Biochemist: A lone tryptophan sits among the arginines and lysines of this site on the target, a DUF3253 domain-containing protein from Alphaproteobacteria.

The target sequence is: MAKADTDIRQAILDHLEDTRSVAPREIAQVLAEEEEDWRKYLPRIRIEAVKLHADGLLVFIRKKKVVSPEGLKGVYRFSKPAADE

The starting minibinder, 94 residues long, is: SEEEAREAERRMLVGILLDLLRQTLKMAQEGLEKAKDERHREILKTLIRQVKEVIKTVEERGLNPGFSFDKPWNMLEALDKKVEDVIEEEEKLQ

The predicted pose of the binder on its target:
């Protein structure tokens, strides 16, 4: 409910430390309280992910490929930046 | 008020869901325009119909108190994946 932007940012980073690839749904489900619909966090997760991307701390993935967040459509995932793409 | 906050949240959730469904619809329609394989074309036509049915349901019922977003969200994710899979298979044939 009253999650700060820094809480959302940290949740993204925490998931990326645990797995190489994570869906926004997985992060949203951890952030949501019992009475909240986790989907409400999806726009805020995208905003924070774009900031992390600009900082070089994550990349966006669609169909197993690194993609730009600019104009990105459809379902996507996050991954740690790597030298191999 | 809590009631006003819940109504605003519902409107937001409907908006998020419809936006994503419409993106999936657009991808399927564009895929159909490019597809040459007849089996892939028939699958895309079916997926387009299914996405449109979910859109209609959400447009008609999404603002009703008690409407669950779980089922239409799960359908969105499944349909998006199926559309992407068919487009990928078509690209491999071309």
């Amino acid at each position: 409910m009253a999650k700060a932007d820094t809480d959302i940012r940290q949740a993204i980073l925490d998931h990326l430390e645990d797995t190489r690839s994570v869906a926004p749904r997985e992060i949203a489900q951890v952030l949501a309280e019992e009475e909240e619909d986790w989907r409400k966090y999806l726009p805020r997760i995208r905003i924070e992910a774009v900031k992390l991307h600009a900082d070089g701390l994550l990349v966006f993935i669609r169909k197993k490929k690194v993609v730009s967040p600019e104009g990105l459509k459809g379902v996507y995932r996050f991954s740690k930046p790597a030298a191999d793409e | 008020s809590e009631e006003e906050a819940r109504e605003a949240e519902r409107r937001m959730l409907v908006g998020i869901l419809l936006d994503l469904l419409r993106q999936t619809l657009k991808m399927a329609q564009e895929g159909l325009e490019k597809a040459k394989d007849e089996r892939h074309r028939e699958i895309l036509k079916t997926l387009i119909r299914q996405v449109k049915e979910v859109i209609k349901t959400v447009e008609e019922r999404g603002l009703n108190p008690g409407f669950s977003f779980d089922k239409p969200w799960n359908m969105l994710e499944a349909l998006d994946k199926k559309v992407e899979d068919v487009i990928e298979e078509e690209e491999k044939l071309q």

How do they meet?

Structural biologist: That tryptophan, the target's Trp38, joins Arg39 and Leu42 in a helical patch against the binder's Trp73. Binder helices 1 and 3 also reach target loops around Arg62 and Val75. All structures and binding effects here are computed predictions, not laboratory measurements.

Biochemist: The start is our running best, and every substitution is in the binder. What would you expect from p.Leu13Asp/p.Lys26Trp? In helix 1, Leu13 rests against the target's Asp37, Arg39 and Lys40, while Lys26 has no steady partner.

Structural biologist: Expect much weaker binding. The prediction finds no reliable placement for the binder. Aspartate may lose leucine's packing and repel the target's Asp37, though the added tryptophan could share the blame.

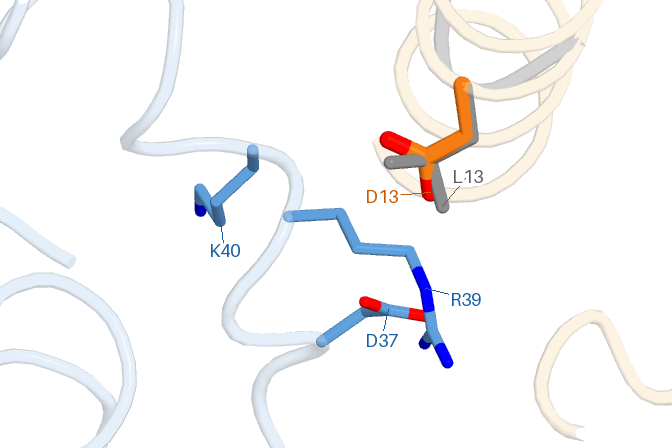
Binder p.Leu13Asp is overlaid on the earlier pose near target Asp37, Arg39 and Lys40, with the old side chain gray, the new one orange and target residues blue. These views use one predicted model apiece and draw its polar contacts as dashes; the text goes by what most predictions agree on, which may be fewer bonds.

Biochemist: Asp80, in helix 3, forms a salt bridge with the target's Arg62 and touches its Val75. What would p.Asp80Tyr do to binding, if anything?

Structural biologist: It is predicted to weaken it. The pose is too uncertain to assign contacts, but the aromatic ring may be too bulky beside these loops.

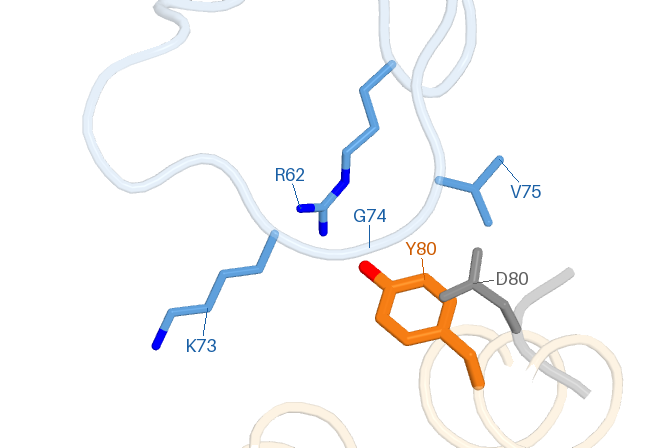
Binder p.Asp80Tyr is shown with target Arg62, Lys73, Gly74 and Val75.

Biochemist: Rate p.Ile16Val/p.Asn74Leu/p.Glu77Met/p.Glu91Ile: helps, hurts or neutral? Ile16 lies against the target's Pro43. Asn74 hydrogen-bonds to the target's Arg25, Glu77 forms a salt bridge with it, and Glu91 has no stable contact.

Structural biologist: Hurts badly, by the prediction, and no dependable pose emerges. Replacing both polar partners of that arginine with hydrophobic side chains is a plausible cause, although no substitution is isolated.

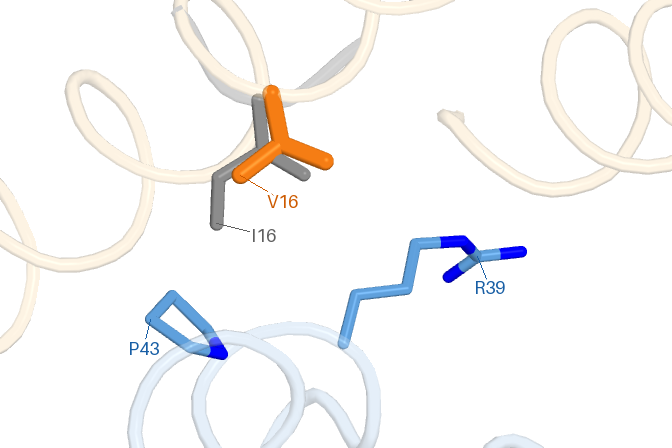
Binder p.Ile16Val is overlaid on the earlier pose beside target Arg39 and Pro43.

Biochemist: Glu9, in helix 1, makes a salt bridge with the target's Lys40. Does p.Glu9Gln weaken the interaction?

Structural biologist: Yes, the modelled interaction weakens, and the placement becomes uncertain. Glutamine is nearly the same size but neutral, which suggests that the charge matters here.

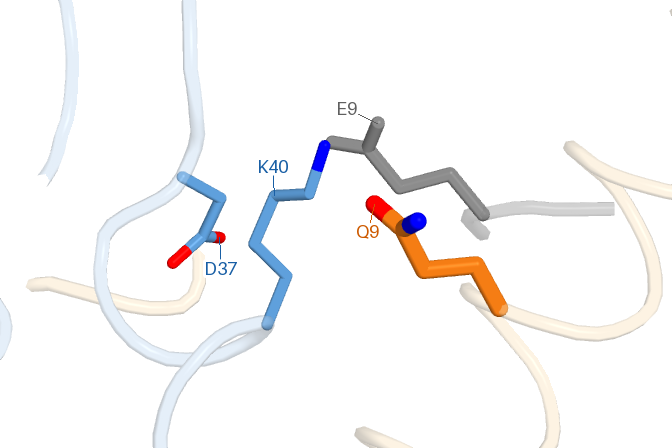
Binder p.Glu9Gln is shown with target Asp37 and Lys40.

Biochemist: Take p.Asp80Asn, again changing the aspartate that meets the target's Arg62 and Val75. Is it correct to say that this design outperforms the running best?

Structural biologist: Correct; it is predicted to do so by a wide margin and becomes the running best. Asn80 keeps the Val75 contact without the salt bridge, and binder Leu20 and Leu76 now pack against that valine too. Binder Met27 moves from the target's Arg62 to Lys63, while binder Gln23 loses its hydrogen bond to the target's Gly74 backbone. A neutral amide is probably easier to bury beside valine than a carboxylate.

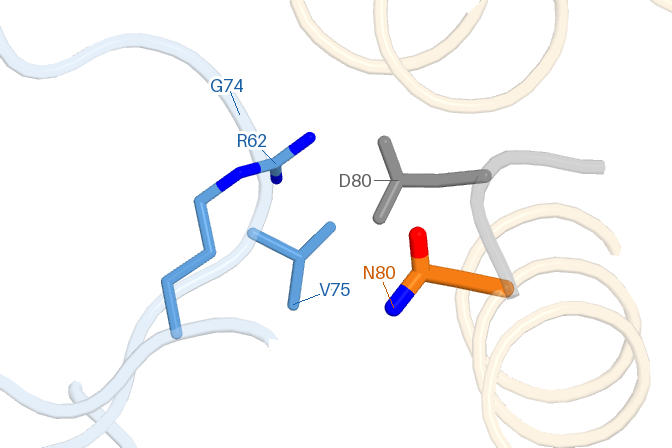
Binder p.Asp80Asn is shown with target Arg62, Gly74 and Val75.

Biochemist: What would you expect from p.Phe69Ser/p.Asn80Tyr? Phe69, in helix 3, holds the target's Arg39 through packing and a backbone hydrogen bond, and Asn80 touches the target's Val75.

Structural biologist: Expect far weaker binding. No trustworthy arrangement remains. Serine offers little packing surface and tyrosine may crowd the loop, so either could contribute.

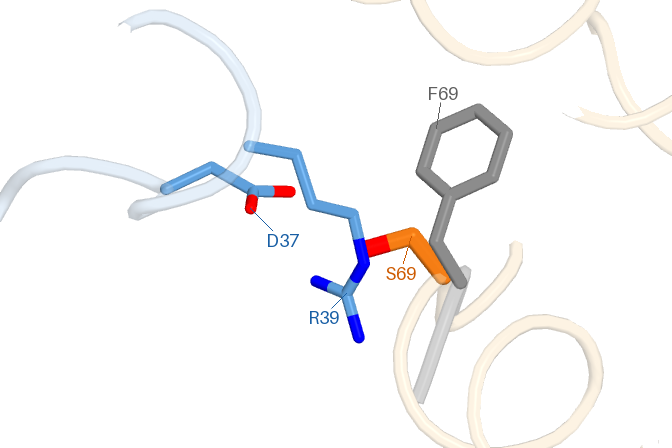
Binder p.Phe69Ser is overlaid on the earlier pose near target Asp37 and Arg39.

Biochemist: Glu88, late in helix 3, lies against the target's Lys64 and pairs with its charge. What should p.Glu88Asp do to binding?

Structural biologist: It is expected to weaken it greatly. Asp88 only grazes the lysine. With one methylene fewer, the acid apparently falls short of a salt bridge in this design.

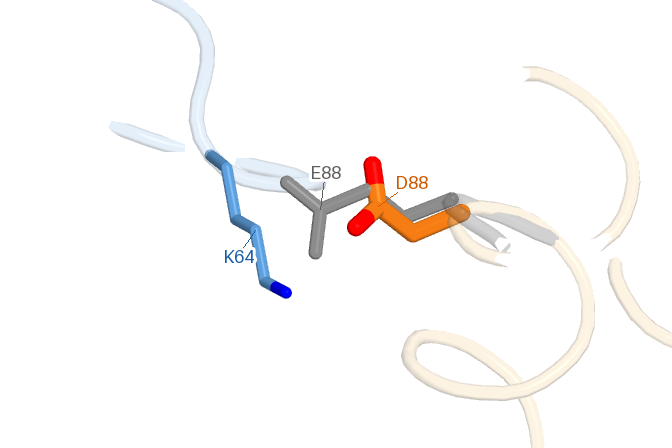
Binder p.Glu88Asp is shown with target Lys64.

Biochemist: Rate p.Asn80Met, at the contact with the target's Val75: helps, hurts or neutral?

Structural biologist: Hurts considerably in the prediction. Met80 touches the target's Gly74 and Val75, but the pose shifts. Binder Leu20 loses both of those residues, and binder Gln23 loses Gly74. In exchange, binder Leu13, Met27 and Glu84 reach the target's Lys40, Lys73 and Val75 backbone, respectively. The longer side chain seems to displace helix 1 from that stretch of loop.

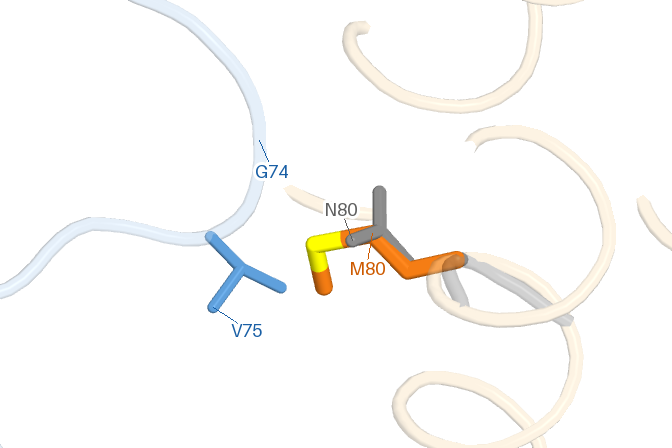
Binder p.Asn80Met is shown near target Gly74 and Val75, with the old binder overlaid on the new pose.

Biochemist: In the running best, Leu13 touches the target's Asp37 and Arg39, and Phe69 leans on the same arginine. Does p.Leu13Ile/p.Phe69Leu weaken the interaction?

Structural biologist: No, the predicted interaction tightens, and both substitutions are carried forward. Ile13 keeps the same partners, Leu69 retains only the backbone hydrogen bond, and binder Glu9 adds packing against the target's Lys40. The aromatic ring appears dispensable, but these small contact changes don't clearly explain the gain or say which substitution supplies it.

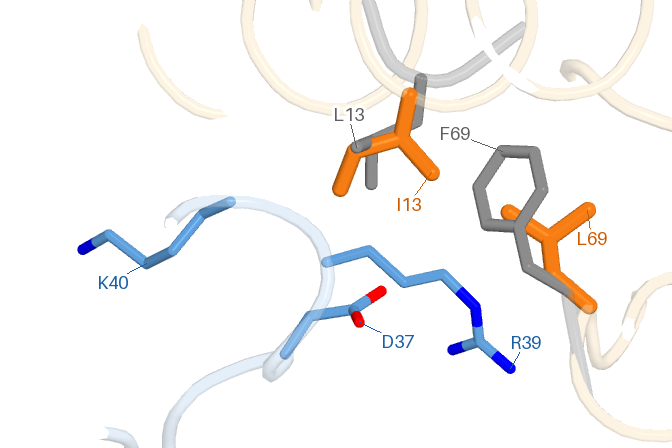
Binder p.Leu13Ile/p.Phe69Leu is shown with target Asp37, Arg39 and Lys40.

Biochemist: Met27 rests on the target's Lys63, and Asp70 forms a salt bridge with the target's Arg39. What would you expect from p.Met27Ile/p.Asp70Gln?

Structural biologist: Expect much weaker binding, with the pose unresolved. Losing the charge facing that arginine is a likely cause, though branched isoleucine might also fit poorly.

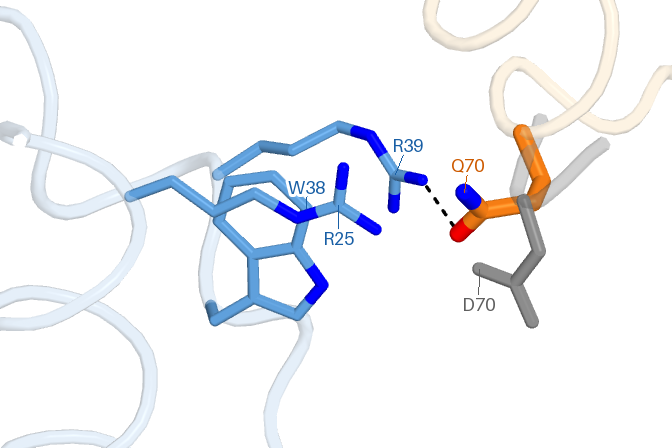
Binder p.Asp70Gln is shown with target Arg25, Trp38 and Arg39.

Biochemist: What would p.Asp70Thr/p.Asn74Glu/p.Glu88Ile/p.Glu91Ile do? Along helix 3, Asp70, Asn74 and Glu88 engage the target's Arg39, Arg25 and Lys64, respectively, while Glu91 just brushes its Lys65.

Structural biologist: The prediction is a steep loss of binding, without a settled pose. The design removes more acids than it adds, which probably suits this basic surface poorly.

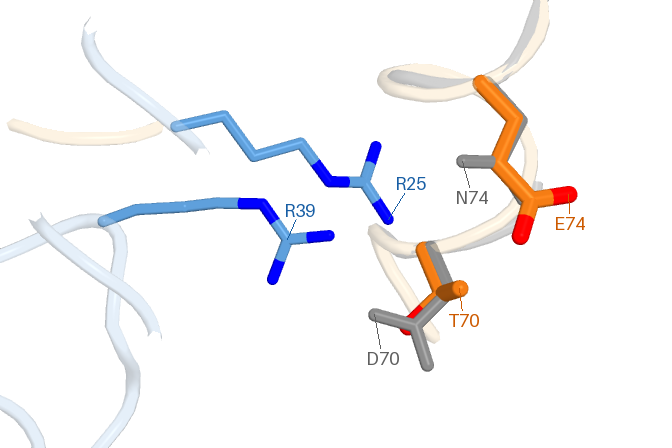
Binder p.Asp70Thr/p.Asn74Glu is overlaid on the earlier pose near target Arg25 and Arg39.

Biochemist: Asn74 hydrogen-bonds to the target's Arg25, and Leu76 sits against the target's Val75. How do you rate p.Asn74Met/p.Leu76Tyr?

Structural biologist: It hurts predicted binding severely, and the binder cannot be placed reliably. Methionine is a poor replacement for a hydrogen-bonding amide, and tyrosine may overfill the space beside the valine. Their effects can't be separated.

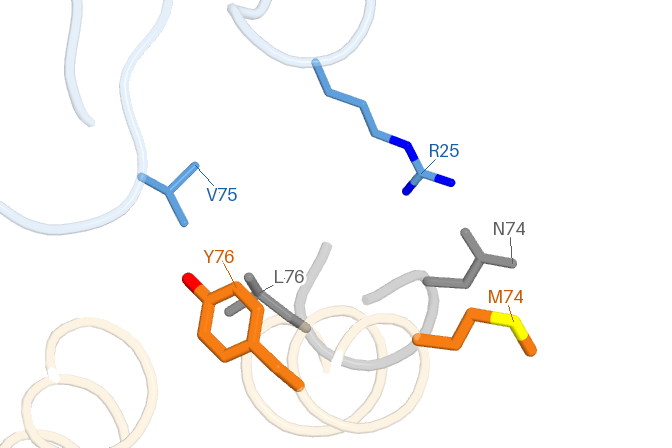
Binder p.Asn74Met/p.Leu76Tyr is shown with target Arg25 and Val75.

Biochemist: Glu84, in helix 3, packs against the target's Lys63 and hydrogen-bonds to its backbone. Does p.Glu84Asp weaken the interaction?

Structural biologist: Yes, the computed interaction is far weaker. Asp84 still touches the lysine, but the hydrogen bond is gone. Since the charge is unchanged, glutamate's reach is probably what counts.

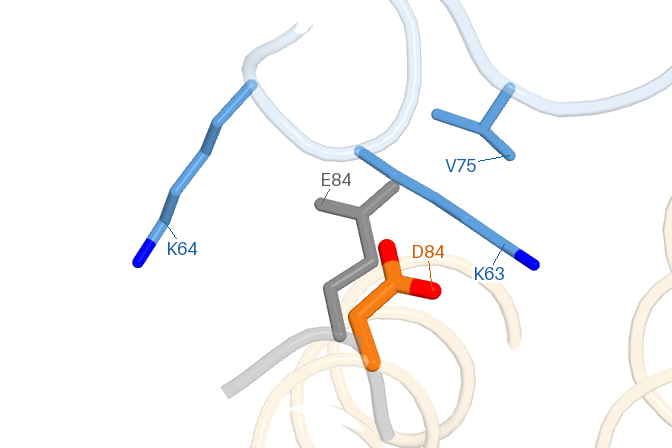
Binder p.Glu84Asp is shown with target Lys63, Lys64 and Val75.

Biochemist: Glu77 pairs with the target's Arg25, and Asn80 meets the target's Val75. Is it correct that p.Glu77Asp/p.Asn80Ser outperforms the running best?

Structural biologist: Incorrect; it is predicted to fall far behind, with no clear docking arrangement. Both side chains shrink, so either may fail to reach its partner.

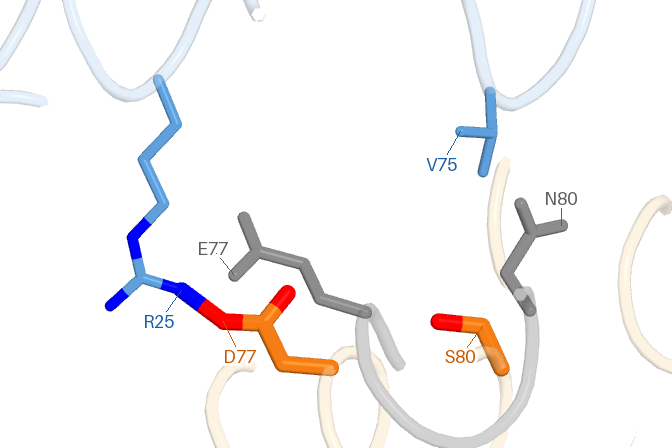
Binder p.Glu77Asp/p.Asn80Ser is shown with target Arg25 and Val75.

Biochemist: What would you expect from p.Asp70Phe alone, at the salt bridge with the target's Arg39?

Structural biologist: Expect much weaker binding. The new contacts are uncertain, but this design isolates position 70. Phenylalanine cannot form the salt bridge, and its bulk may add to the cost.

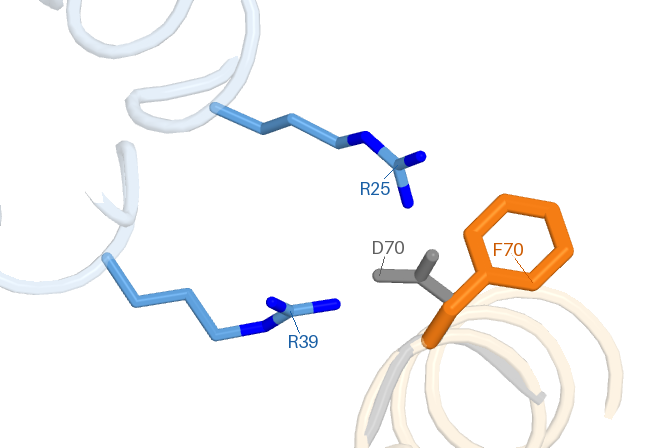
Binder p.Asp70Phe is overlaid on the earlier pose beside target Arg25 and Arg39.

Biochemist: What would p.Asp70Pro/p.Glu88Asp do, if anything? The present acids pair with the target's Arg39 and Lys64.

Structural biologist: It is predicted to weaken binding sharply, leaving no convincing pose. Proline removes a charge and may distort helix 3, while the shorter acid at 88 is already costly by itself in an earlier design.

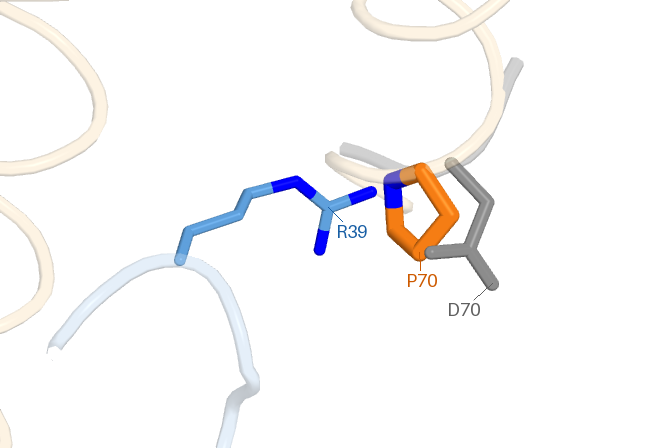
Binder p.Asp70Pro is overlaid on the earlier pose beside target Arg39.

Biochemist: Rate p.Ile13Lys/p.Leu20Tyr/p.Asn74Asp/p.Leu76Phe. Ile13 touches the target's Asp37 and Arg39, Leu20 its Gly74 and Val75, Asn74 its Arg25, and Leu76 its Val75.

Structural biologist: It hurts modelled binding greatly, and the placement is unclear. Two aromatic rings may crowd the valine, and lysine brings positive charge near an arginine, but no single substitution can be blamed.

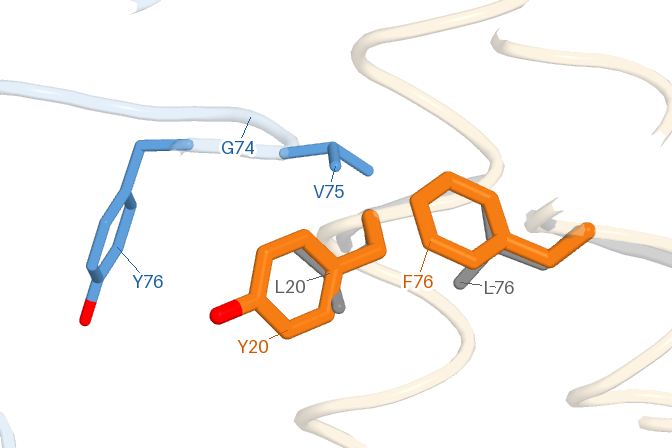
Binder p.Leu20Tyr/p.Leu76Phe is overlaid on the earlier pose near target Gly74, Val75 and Tyr76.

Biochemist: Trp73 nestles against the target's Trp38, Arg39 and Leu42, and Glu88 pairs with its Lys64. Does p.Trp73Ala/p.Glu88Ile weaken the interaction?

Structural biologist: Yes, heavily, according to the prediction, which settles on no pose. Alanine cannot cover the surface that an indole does, and isoleucine cannot form a salt bridge. Both losses may matter.

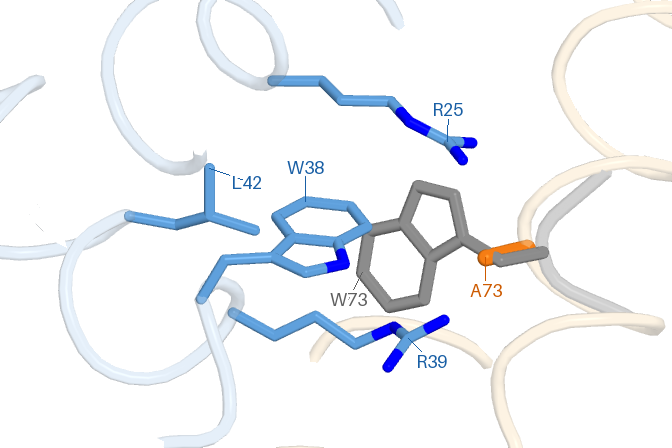
Binder p.Trp73Ala is overlaid on the earlier pose near target Arg25, Trp38, Arg39 and Leu42.

Biochemist: Consider p.Gln23Glu/p.Met27Asp/p.Glu88Asp/p.Lys92Arg. Gln23 touches the target's Lys73 and Gly74, Met27 its Lys63, and Glu88 its Lys64, while Lys92 has no lasting contact. Does this design outperform the running best?

Structural biologist: Yes, it is predicted to bind better and becomes the running best. Glu23 keeps its packing and adds a salt bridge to the target's Arg62. Asp27 pairs with both Arg62 and Lys63, still lying against the latter. Asp88 keeps the packing and salt bridge with Lys64 here, so its fit seems to depend on context, and Arg92 has no steady partner. The new acids on helix 1 plausibly complement the basic loop, though the gain belongs to the whole set.

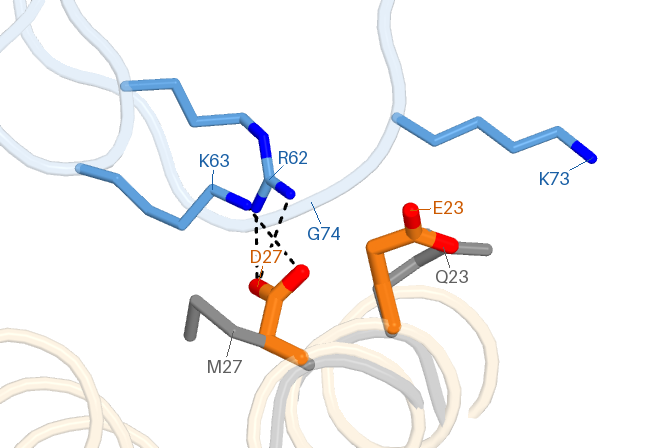
Binder p.Gln23Glu/p.Met27Asp is shown with target Arg62, Lys63, Lys73 and Gly74.

Biochemist: Which design is best overall?

Structural biologist: That last one, which differs from the start by p.Leu13Ile/p.Gln23Glu/p.Met27Asp/p.Phe69Leu/p.Asp80Asn/p.Glu88Asp/p.Lys92Arg. It ranks far above the start in the predictions, and its interface is modelled with confidence.

Its sequence is: SEEEAREAERRMIVGILLDLLRETLKDAQEGLEKAKDERHREILKTLIRQVKEVIKTVEERGLNPGFSLDKPWNMLEALNKKVEDVIDEEERLQ

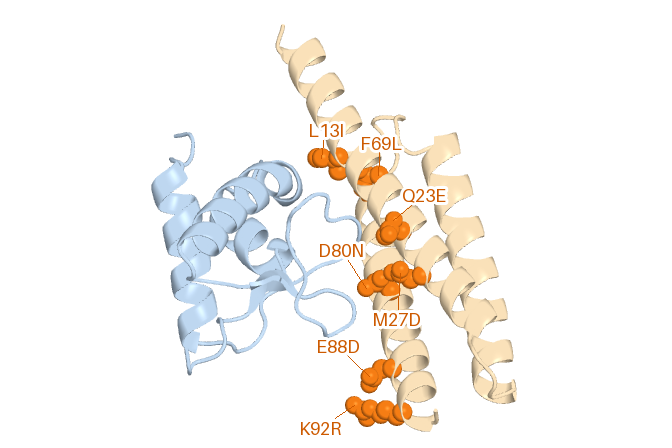
The whole final complex shows the target in pale blue and the binder in pale orange, with side chains that differ from the start as orange spheres.

Biochemist: So what does this target want from a binder?

Structural biologist: The predictions favor close packing surrounded by well-placed acids. Binder Trp73 covers the target's Trp38, Arg39 and Leu42, while binder Met12, Ile13 and Ile16 line the stretch from target Asp37 to Pro43. Around the target's Val75, they favor leucines at binder positions 20 and 76 and a compact, neutral asparagine at 80, the one substitution that gives a large predicted gain alone.

For the charges, binder Glu9 pairs with target Lys40, Asp70 with target Arg39, and Glu77 with target Arg25, supported by Asn74's hydrogen bond. Binder Glu23, Asp27, Asp85, Asp88 and Glu91 face the target's basic loop from Arg62 to Lys65, whose backbone Glu84 is long enough to reach.

The predictions argue against removing the acid at 9 or 70, shortening Glu84, or putting aspartate or a bulky side chain at 80. Shortening Glu88 fares badly alone and is tolerated only in the final combination. Charged residues at 13, aromatic rings at 20 or 76, and replacements of Trp73, Asn74 or Glu77 also look unfavorable, although that evidence comes only from designs with several substitutions.